# Reading a nanobody interface on TusA

Let's begin with an arginine. It sits in a loop of our target, the archaeal sulfurtransferase TusA, with a strand edge on one side of the binding site and a helix bearing aromatic residues and lysines on the other.

Here is the target: MYKLDARGRVCPLPLFYTKKKIDELKTGEELEVLTDDVTAKNTIPQWSREHGHEIVKVEESGSDFKVIIRKH

And here is our starting nanobody: EVQLVESGGGLVQPGGSLTLSCAASGFTVSNYFNAWYRQAPGKKRELVAGISSDGSKEYMDSVKGRFTISRDNAKNSVYLQMNSLRAEDTAVYYCATDEVIETARYIRIVSLWGQGTLVTVSS

This is the structural model for those sequences.
């Protein structure tokens, strides 16, 4: 599983970097995105579903959000 | 040594224009994501505009149609053309460059920041 630490980045950067990494992955590979941006908590799952990817999990811990995406 | 140096800030009347410049040294600016941020007193720093290595541009909604980000690779510089300025655009503007680092499937982003340049929009 790949892990992207996008904390400290504000919208649209967490999504931008998520897109870039997802494009490099093979079908079935997973990306964990760590972000502290409230907008990205919603936009990353939204974009992923619109592009046919699976949202495996969304977790919150304090001010941090963790989104796990499986490329399809 | 790597460095970003902003210039072009100043006092301007509402409706006026300014061009901000960001000169990069010690690295090739076009290989990275380049951005302008701003921070007004008591507010969070916000992304104003960004330009990716492939030339794709992003803008915050409140500046679309008024601000233009550009990059001059020969001068290794990034610019922000600001038109139709409003009092709400008053802030310190920062140039930033992001480097993506991947080691053993762990991806982190490291940013280089300039010192900032003050833009004041006041009649």
């Amino acid at each position: 599983m790949y892990k992207l630490d996008a904390r400290g980045r504000v919208c649209p950067l967490p999504l931008f970097y998520t897109k870039k990494k997802i494009d490099e992955l093979k079908t079935g590979e997973e990306l964990e995105v760590l972000t502290d941006d409230v907008t990205a908590k919603n936009t990353i799952p939204q974009w992923s579903r619109e592009h046919g990817h699976e949202i495996v999990k969304v977790e919150e811990s304090g001010s941090d959000f963790k989104v796990i995406i499986r490329k399809h | 040594e790597v460095q970003l140096v902003e210039s072009g800030g100043g006092l301007v009347q509402p409706g006026g224009s300014l061009t901000l410049s960001c000169a990069a040294s010690g690295f090739t600016v076009s290989n990275y994501f380049n951005a302008w941020y701003r921070q007004a007193p008591g507010k969070k720093r916000e992304l104003v505009a960004g330009i990716s290595s492939d030339g794709s541009k992003e803008y915050m909604d409140s500046v679309k149609g008024r601000f233009t980000i550009s990059r001059d690779n020969a001068k290794n510089s990034v610019y922000l053309q600001m038109n139709s300025l409003r009092a709400e655009d008053t802030a310190v503007y920062y140039c930033a460059t992001d480097e993506v680092i991947e080691t053993a499937r762990y991806i982190r982003i490291v940013s280089l920041w300039g010192q900032g340049t003050l833009v004041t929009v006041s009649s």

Every structure and binding effect we discuss is predicted by computer, and none is measured at the bench. Residues are numbered sequentially along each chain, without an antibody scheme.

At the start, the binder's CDR3 runs along the target's strand at Y2 to D5 and also reaches the loop arginine, R9, and helix residues Y17 and K21. CDR1, CDR2 and the framework cover target P12, L13 and F16. We compare each design with the best so far, which we call the parent. All changes are in the binder.

## R105L and I107E

With R105L and I107E, both in CDR3, computed binding goes down sharply. In the parent, both positions hydrogen-bond to the target's strand through their backbones, and I107 nestles against target Y2, K3, L4 and K21. The new complex cannot be modelled reliably. A charge in that largely greasy spot is a plausible culprit, though we cannot separate the changes.

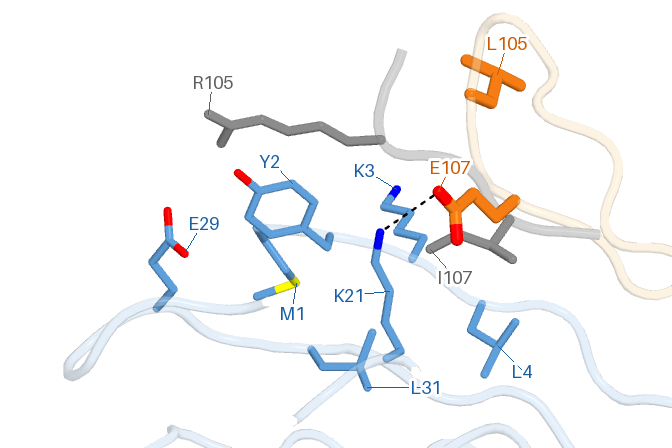
I107E and R105L near target Y2, K3, L4 and K21, with old side chains gray, new ones orange and target residues blue. Dashes in these pictures mark polar contacts in a single prediction; only those that persist from model to model count as bonds in the text.

## R105Y and S111F

Pair R105Y with S111F, again in CDR3, and the design is predicted to bind far worse. The parent's R105 rests on target Y2, while its S111 hydrogen-bonds to target R9. Phenylalanine has no hydroxyl to offer that arginine, which may matter, but we have no trustworthy structure to check.

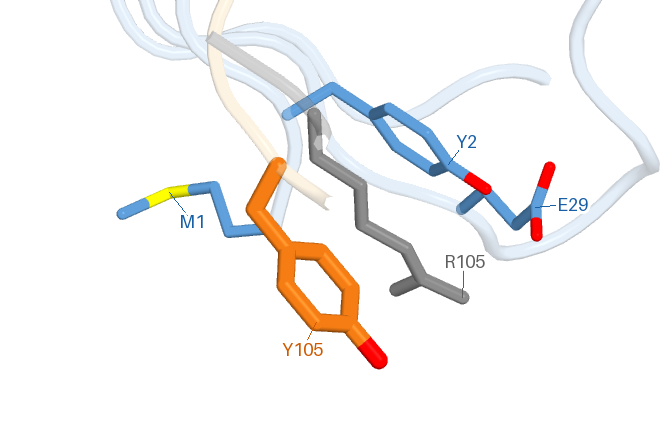
R105Y beside target M1, Y2 and E29.

## R105G and S111T

At the same positions, R105G and S111T leave computed binding about level. Glycine gives up the contact with target Y2 but keeps the backbone bond to K3, and threonine still hydrogen-bonds to target R9. Elsewhere, binder E58 meets target P12, and binder D98 gains a salt bridge to R9. The side chain at 105 seems dispensable, but we keep the parent.

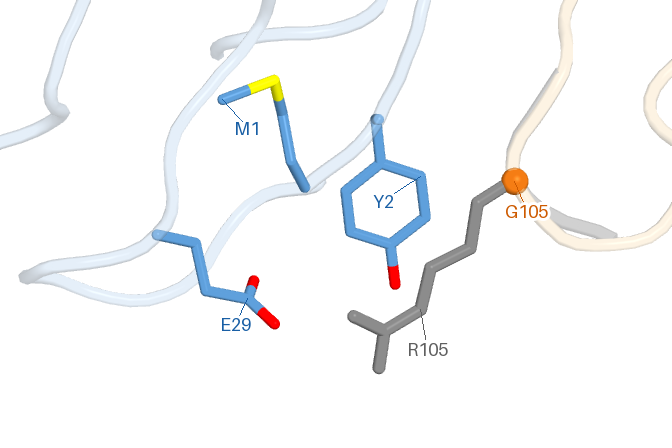
R105G with target M1, Y2 and E29 nearby.

## I109W and V110E

The CDR3 changes I109W and V110E send computed binding steeply down. Tryptophan retains the backbone bond to target R9 and the contact with Y17, but trades packing against R9 for L4. Position 110 only grazes R9 either way. Although binder D98 gains its salt bridge, binder L47, V100 and E102 lose packing contacts, suggesting that the bulky ring may unsettle the wider fit.

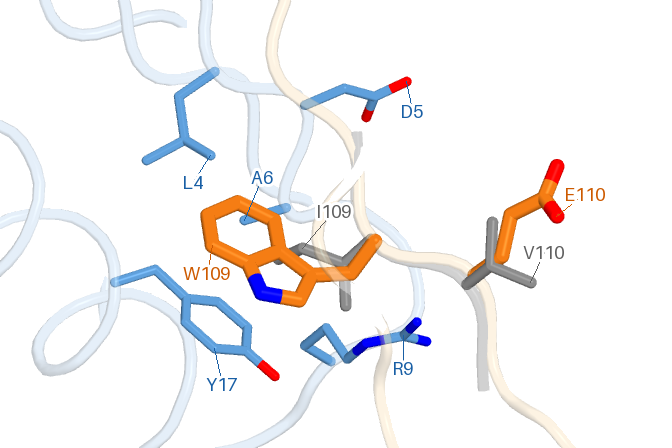
I109W and V110E among target L4, D5, R9 and Y17.

## D98W and S111Q

Now take D98W with S111Q, near the two ends of CDR3: this design is predicted to bind much worse. In the parent, D98 lies against target Y17 and hydrogen-bonds to it, and S111 bonds to target R9. No dependable arrangement emerges, so we can only suspect that larger residues fit poorly here.

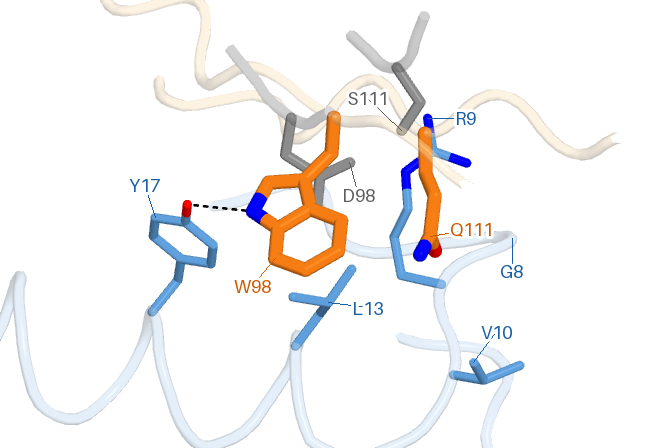
D98W and S111Q around target R9, V10, L13 and Y17.

## F33L and E58F

With F33L in CDR1 and E58F in CDR2, computed binding goes up. Leucine covers target L13 and F16, as phenylalanine does in the parent. At 58, a glutamate that hardly reaches target P12 becomes a ring lying against both P12 and L13, plausibly a better match for that nonpolar patch. Binder L47 also moves from target P12 to V10, and binder D98 gains a salt bridge to target R9. The changes share the credit, and both enter the new parent.

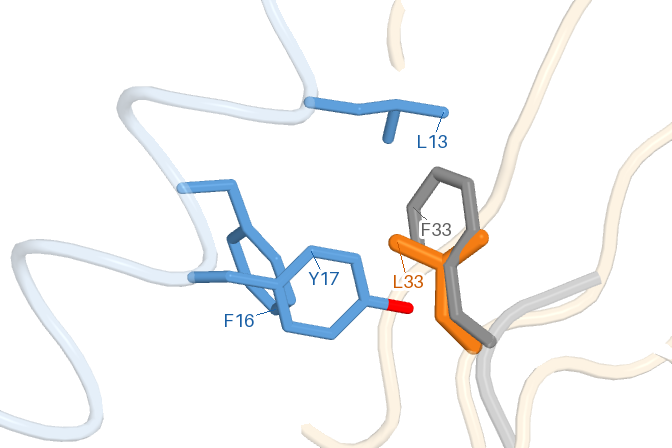
F33L beside target L13, F16 and Y17.

## S52T and D98G

Combining S52T in CDR2 with D98G brings computed binding far down. The parent's S52 touches target F16, and its D98 links target R9 and Y17. Glycine has no side chain to make that link, a likely cost, although the new complex is too uncertain to inspect.

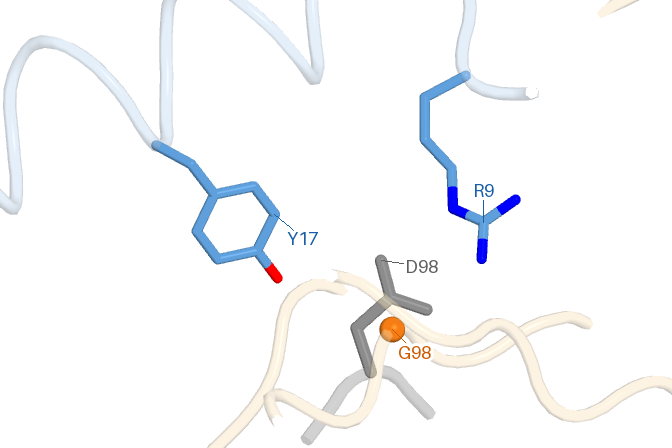
D98G next to target R9 and Y17.

## D98K and V110I

A design carrying D98K and V110I is predicted to bind far worse. The parent's V110 has little contact with the target, whereas lysine at 98 puts a positive charge where aspartate pairs with target R9. Repulsion is a reasonable guess, with no reliable structure to confirm it.

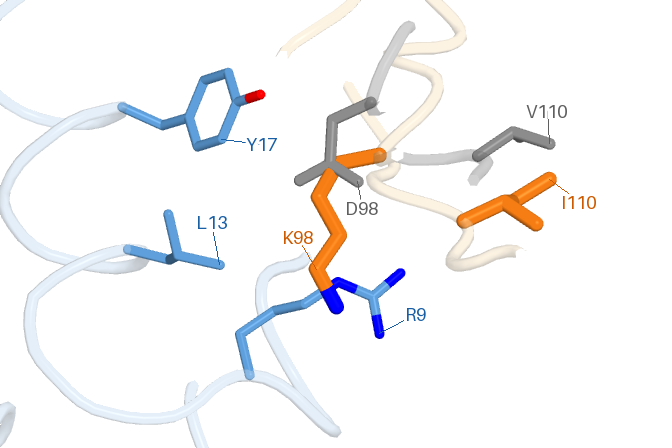
D98K and V110I near target R9, L13 and Y17.

## L33V and I109W

Under L33V and I109W, computed binding goes down a long way. The shorter valine keeps target F16 but exchanges L13 for Y17. Tryptophan still lies against target R9 and Y17, yet the backbone bond to R9 disappears. Both designs with W109 fare badly, so its bulk may be the common problem, though each has a second change.

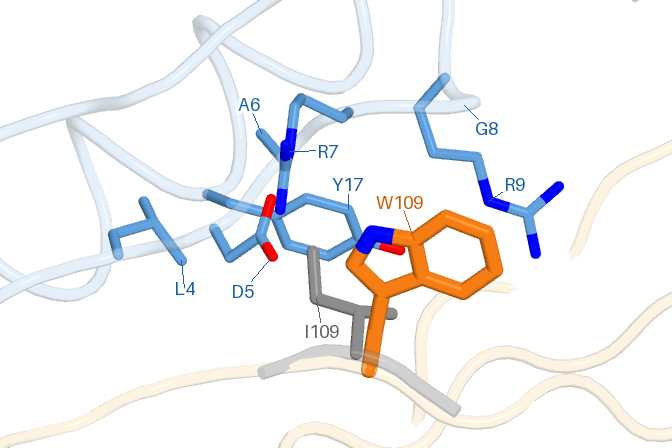
I109W amid target L4, A6, R9 and Y17.

## D98Y and R105P

Next come D98Y and R105P, and the nanobody is predicted to bind much worse. Tyrosine leans on target R9 and L13, with neither the salt bridge nor the hydrogen bond to Y17, and binder S111 loses its bond to R9 too. Proline leaves target Y2 but preserves the backbone bond to K3. New packing by binder I109 on target L4 and A6 apparently cannot replace the polar network.

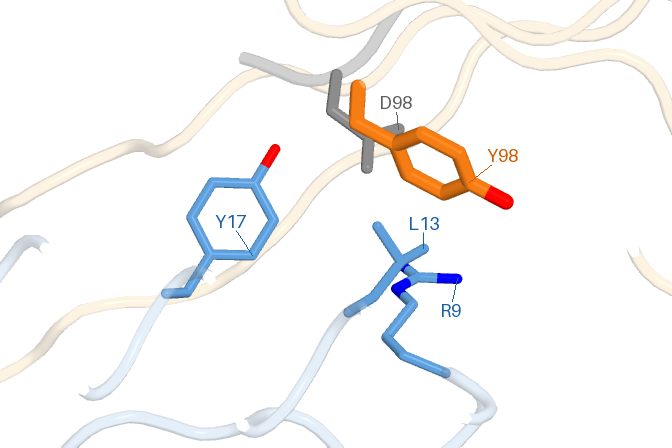
D98Y with target R9, L13 and Y17.

## L33F and Y106Q

When L33F restores the original CDR1 residue alongside Y106Q in CDR3, computed binding goes down. Position 33 touches target L13 and F16 either way, so its contacts explain little. The parent's Y106 rests against target D5 and hydrogen-bonds to it, while glutamine contacts K3 instead. Losing D5 may contribute, and this design does not isolate leucine against phenylalanine.

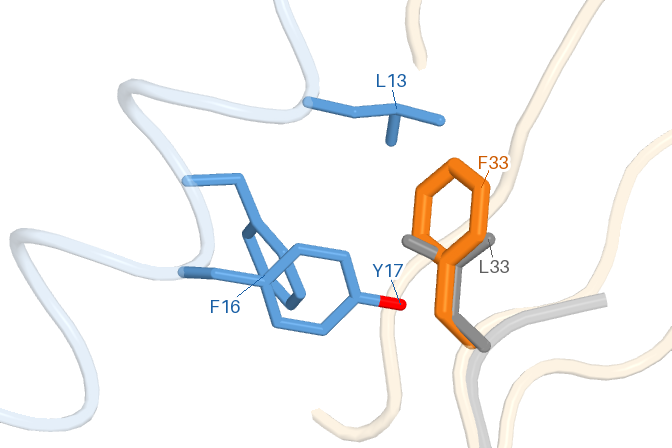
L33F alongside target L13, F16 and Y17.

## R105P and R108T

With R105P and R108T in CDR3, the design is predicted to bind about as well as the parent, which stays. Binder positions 105 and 102 lose contact with target Y2, and binder I109 picks up target L4. The backbone bond from 105 to target K3 survives, and 108 only skims target D5 before and after. Since proline is tolerated here, D98Y looks like the main cost in the earlier pairing.

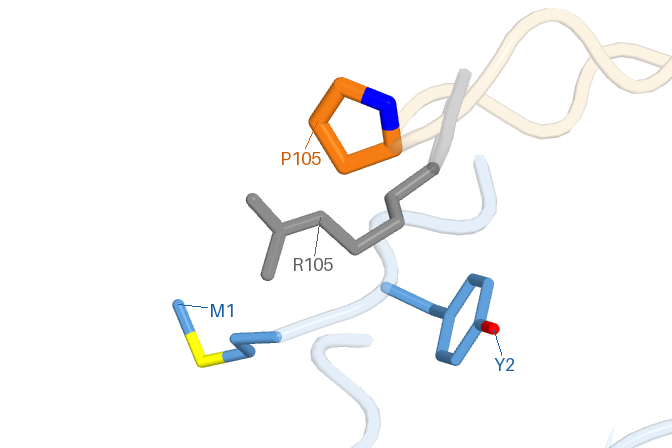
R105P beside target M1 and Y2.

## D98S and R105K

D98S together with R105K drives computed binding sharply down. Lysine keeps the arginine's contacts and adds target M1. Serine has a backbone hydrogen bond with target Y17, but loses the packing there and the salt bridge to R9. Binder L47 and F58 also shed contacts, while I109 gains some. Being small and polar seems insufficient at 98.

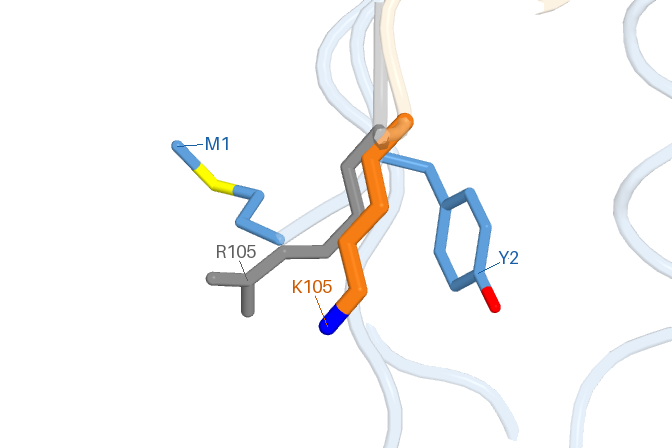
R105K next to target M1 and Y2.

## S53Q and F58M

In CDR2, S53Q and F58M make little difference to computed binding. Position 53 goes from brushing target K20 to having no lasting contact, and binder L47 lets go of target V10. Methionine covers target P12 and L13 just as phenylalanine does, suggesting that this patch accepts a nonpolar side chain without a ring. Neither change is carried forward.

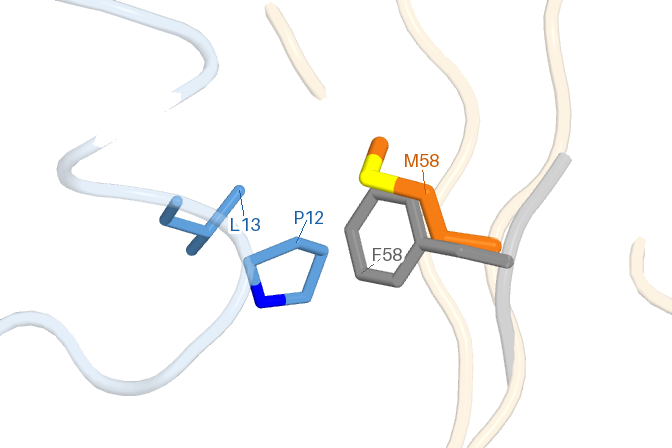
F58M near target P12 and L13.

## D98I and R108K

Introduce D98I and R108K, and the binder is predicted to bind far worse. Isoleucine touches target L13 in place of R9 and Y17, and the nanobody shifts on the target. Binder K108 settles against target D5 and binder I109 gains contacts, but binder L33 comes away from target L13 and F16. We might infer that the aspartate helps position the whole binder.

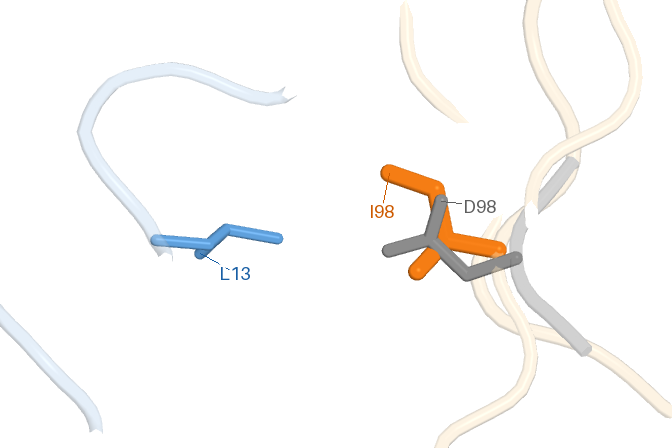
D98I by target L13, with the old binder superimposed on the new pose.

## S52G and S111D

For S52G with S111D, computed binding goes down. Aspartate at 111 turns a hydrogen bond with target R9 into a salt bridge with added packing, which sounds attractive. Glycine at 52, however, nearly loses target F16. That loss may outweigh the gain, or another acid near binder D98 may be unwelcome; the pair leaves this open.

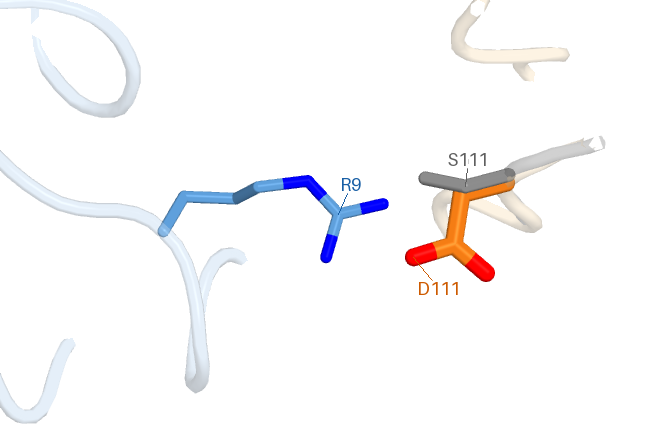
S111D facing target R9.

## D54E and S111T

With D54E in CDR2 and S111T in CDR3, the design is predicted to bind better. The parent's D54 has no stable partner, but glutamate, one carbon longer, forms a salt bridge with K20 on the target's helix. Threonine maintains the hydrogen bond to target R9. The extra reach is a plausible explanation, though neither change is tested alone. We keep both.

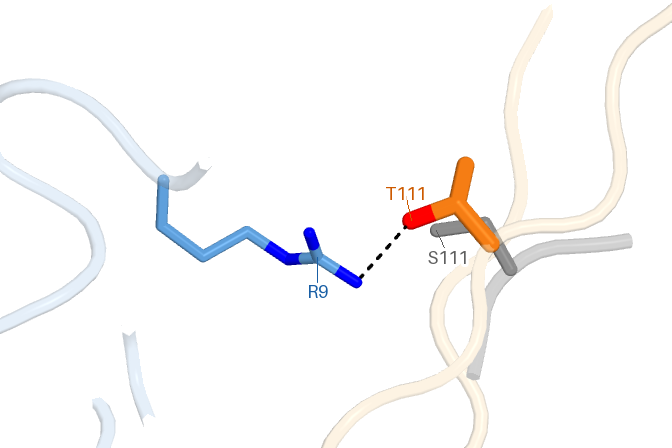
S111T beside target R9.

## F33L, D54E, E58F and S111T together

The best design overall carries these four changes and is predicted to bind far better than the start, with a confidently modelled interface.

Its sequence is: EVQLVESGGGLVQPGGSLTLSCAASGFTVSNYLNAWYRQAPGKKRELVAGISSEGSKFYMDSVKGRFTISRDNAKNSVYLQMNSLRAEDTAVYYCATDEVIETARYIRIVTLWGQGTLVTVSS

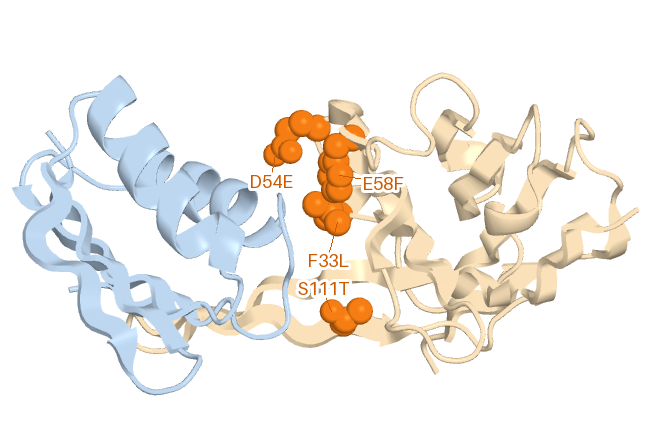
The whole final complex, with the target pale blue, the binder pale orange and side chains that differ from the start as orange spheres.

So what does TusA want from a binder? Around target R9 and Y17, the predictions favor an aspartate at binder position 98 that engages both. Every design replacing it is predicted to bind far worse, always with a companion change. Nearby, they favor isoleucine at 109 and a small hydroxyl residue, serine or threonine, at 111.

Along the target's strand, they favor backbone pairing through binder positions 105 and 107, with a nonpolar isoleucine at 107 and tyrosine at 106 facing target D5. The side chain at 105 appears much freer. Binder V100 and E102 also meet the helix, but no design tests them.

Over target P12, L13 and F16, the favored combination is leucine at 33, phenylalanine or methionine at 58, and serine at 52, with glutamate at 54 reaching toward target K20. The predictions argue against a charge at 107, large rings at 109 or 111, and above all giving up the aspartate at 98, even for extra packing elsewhere.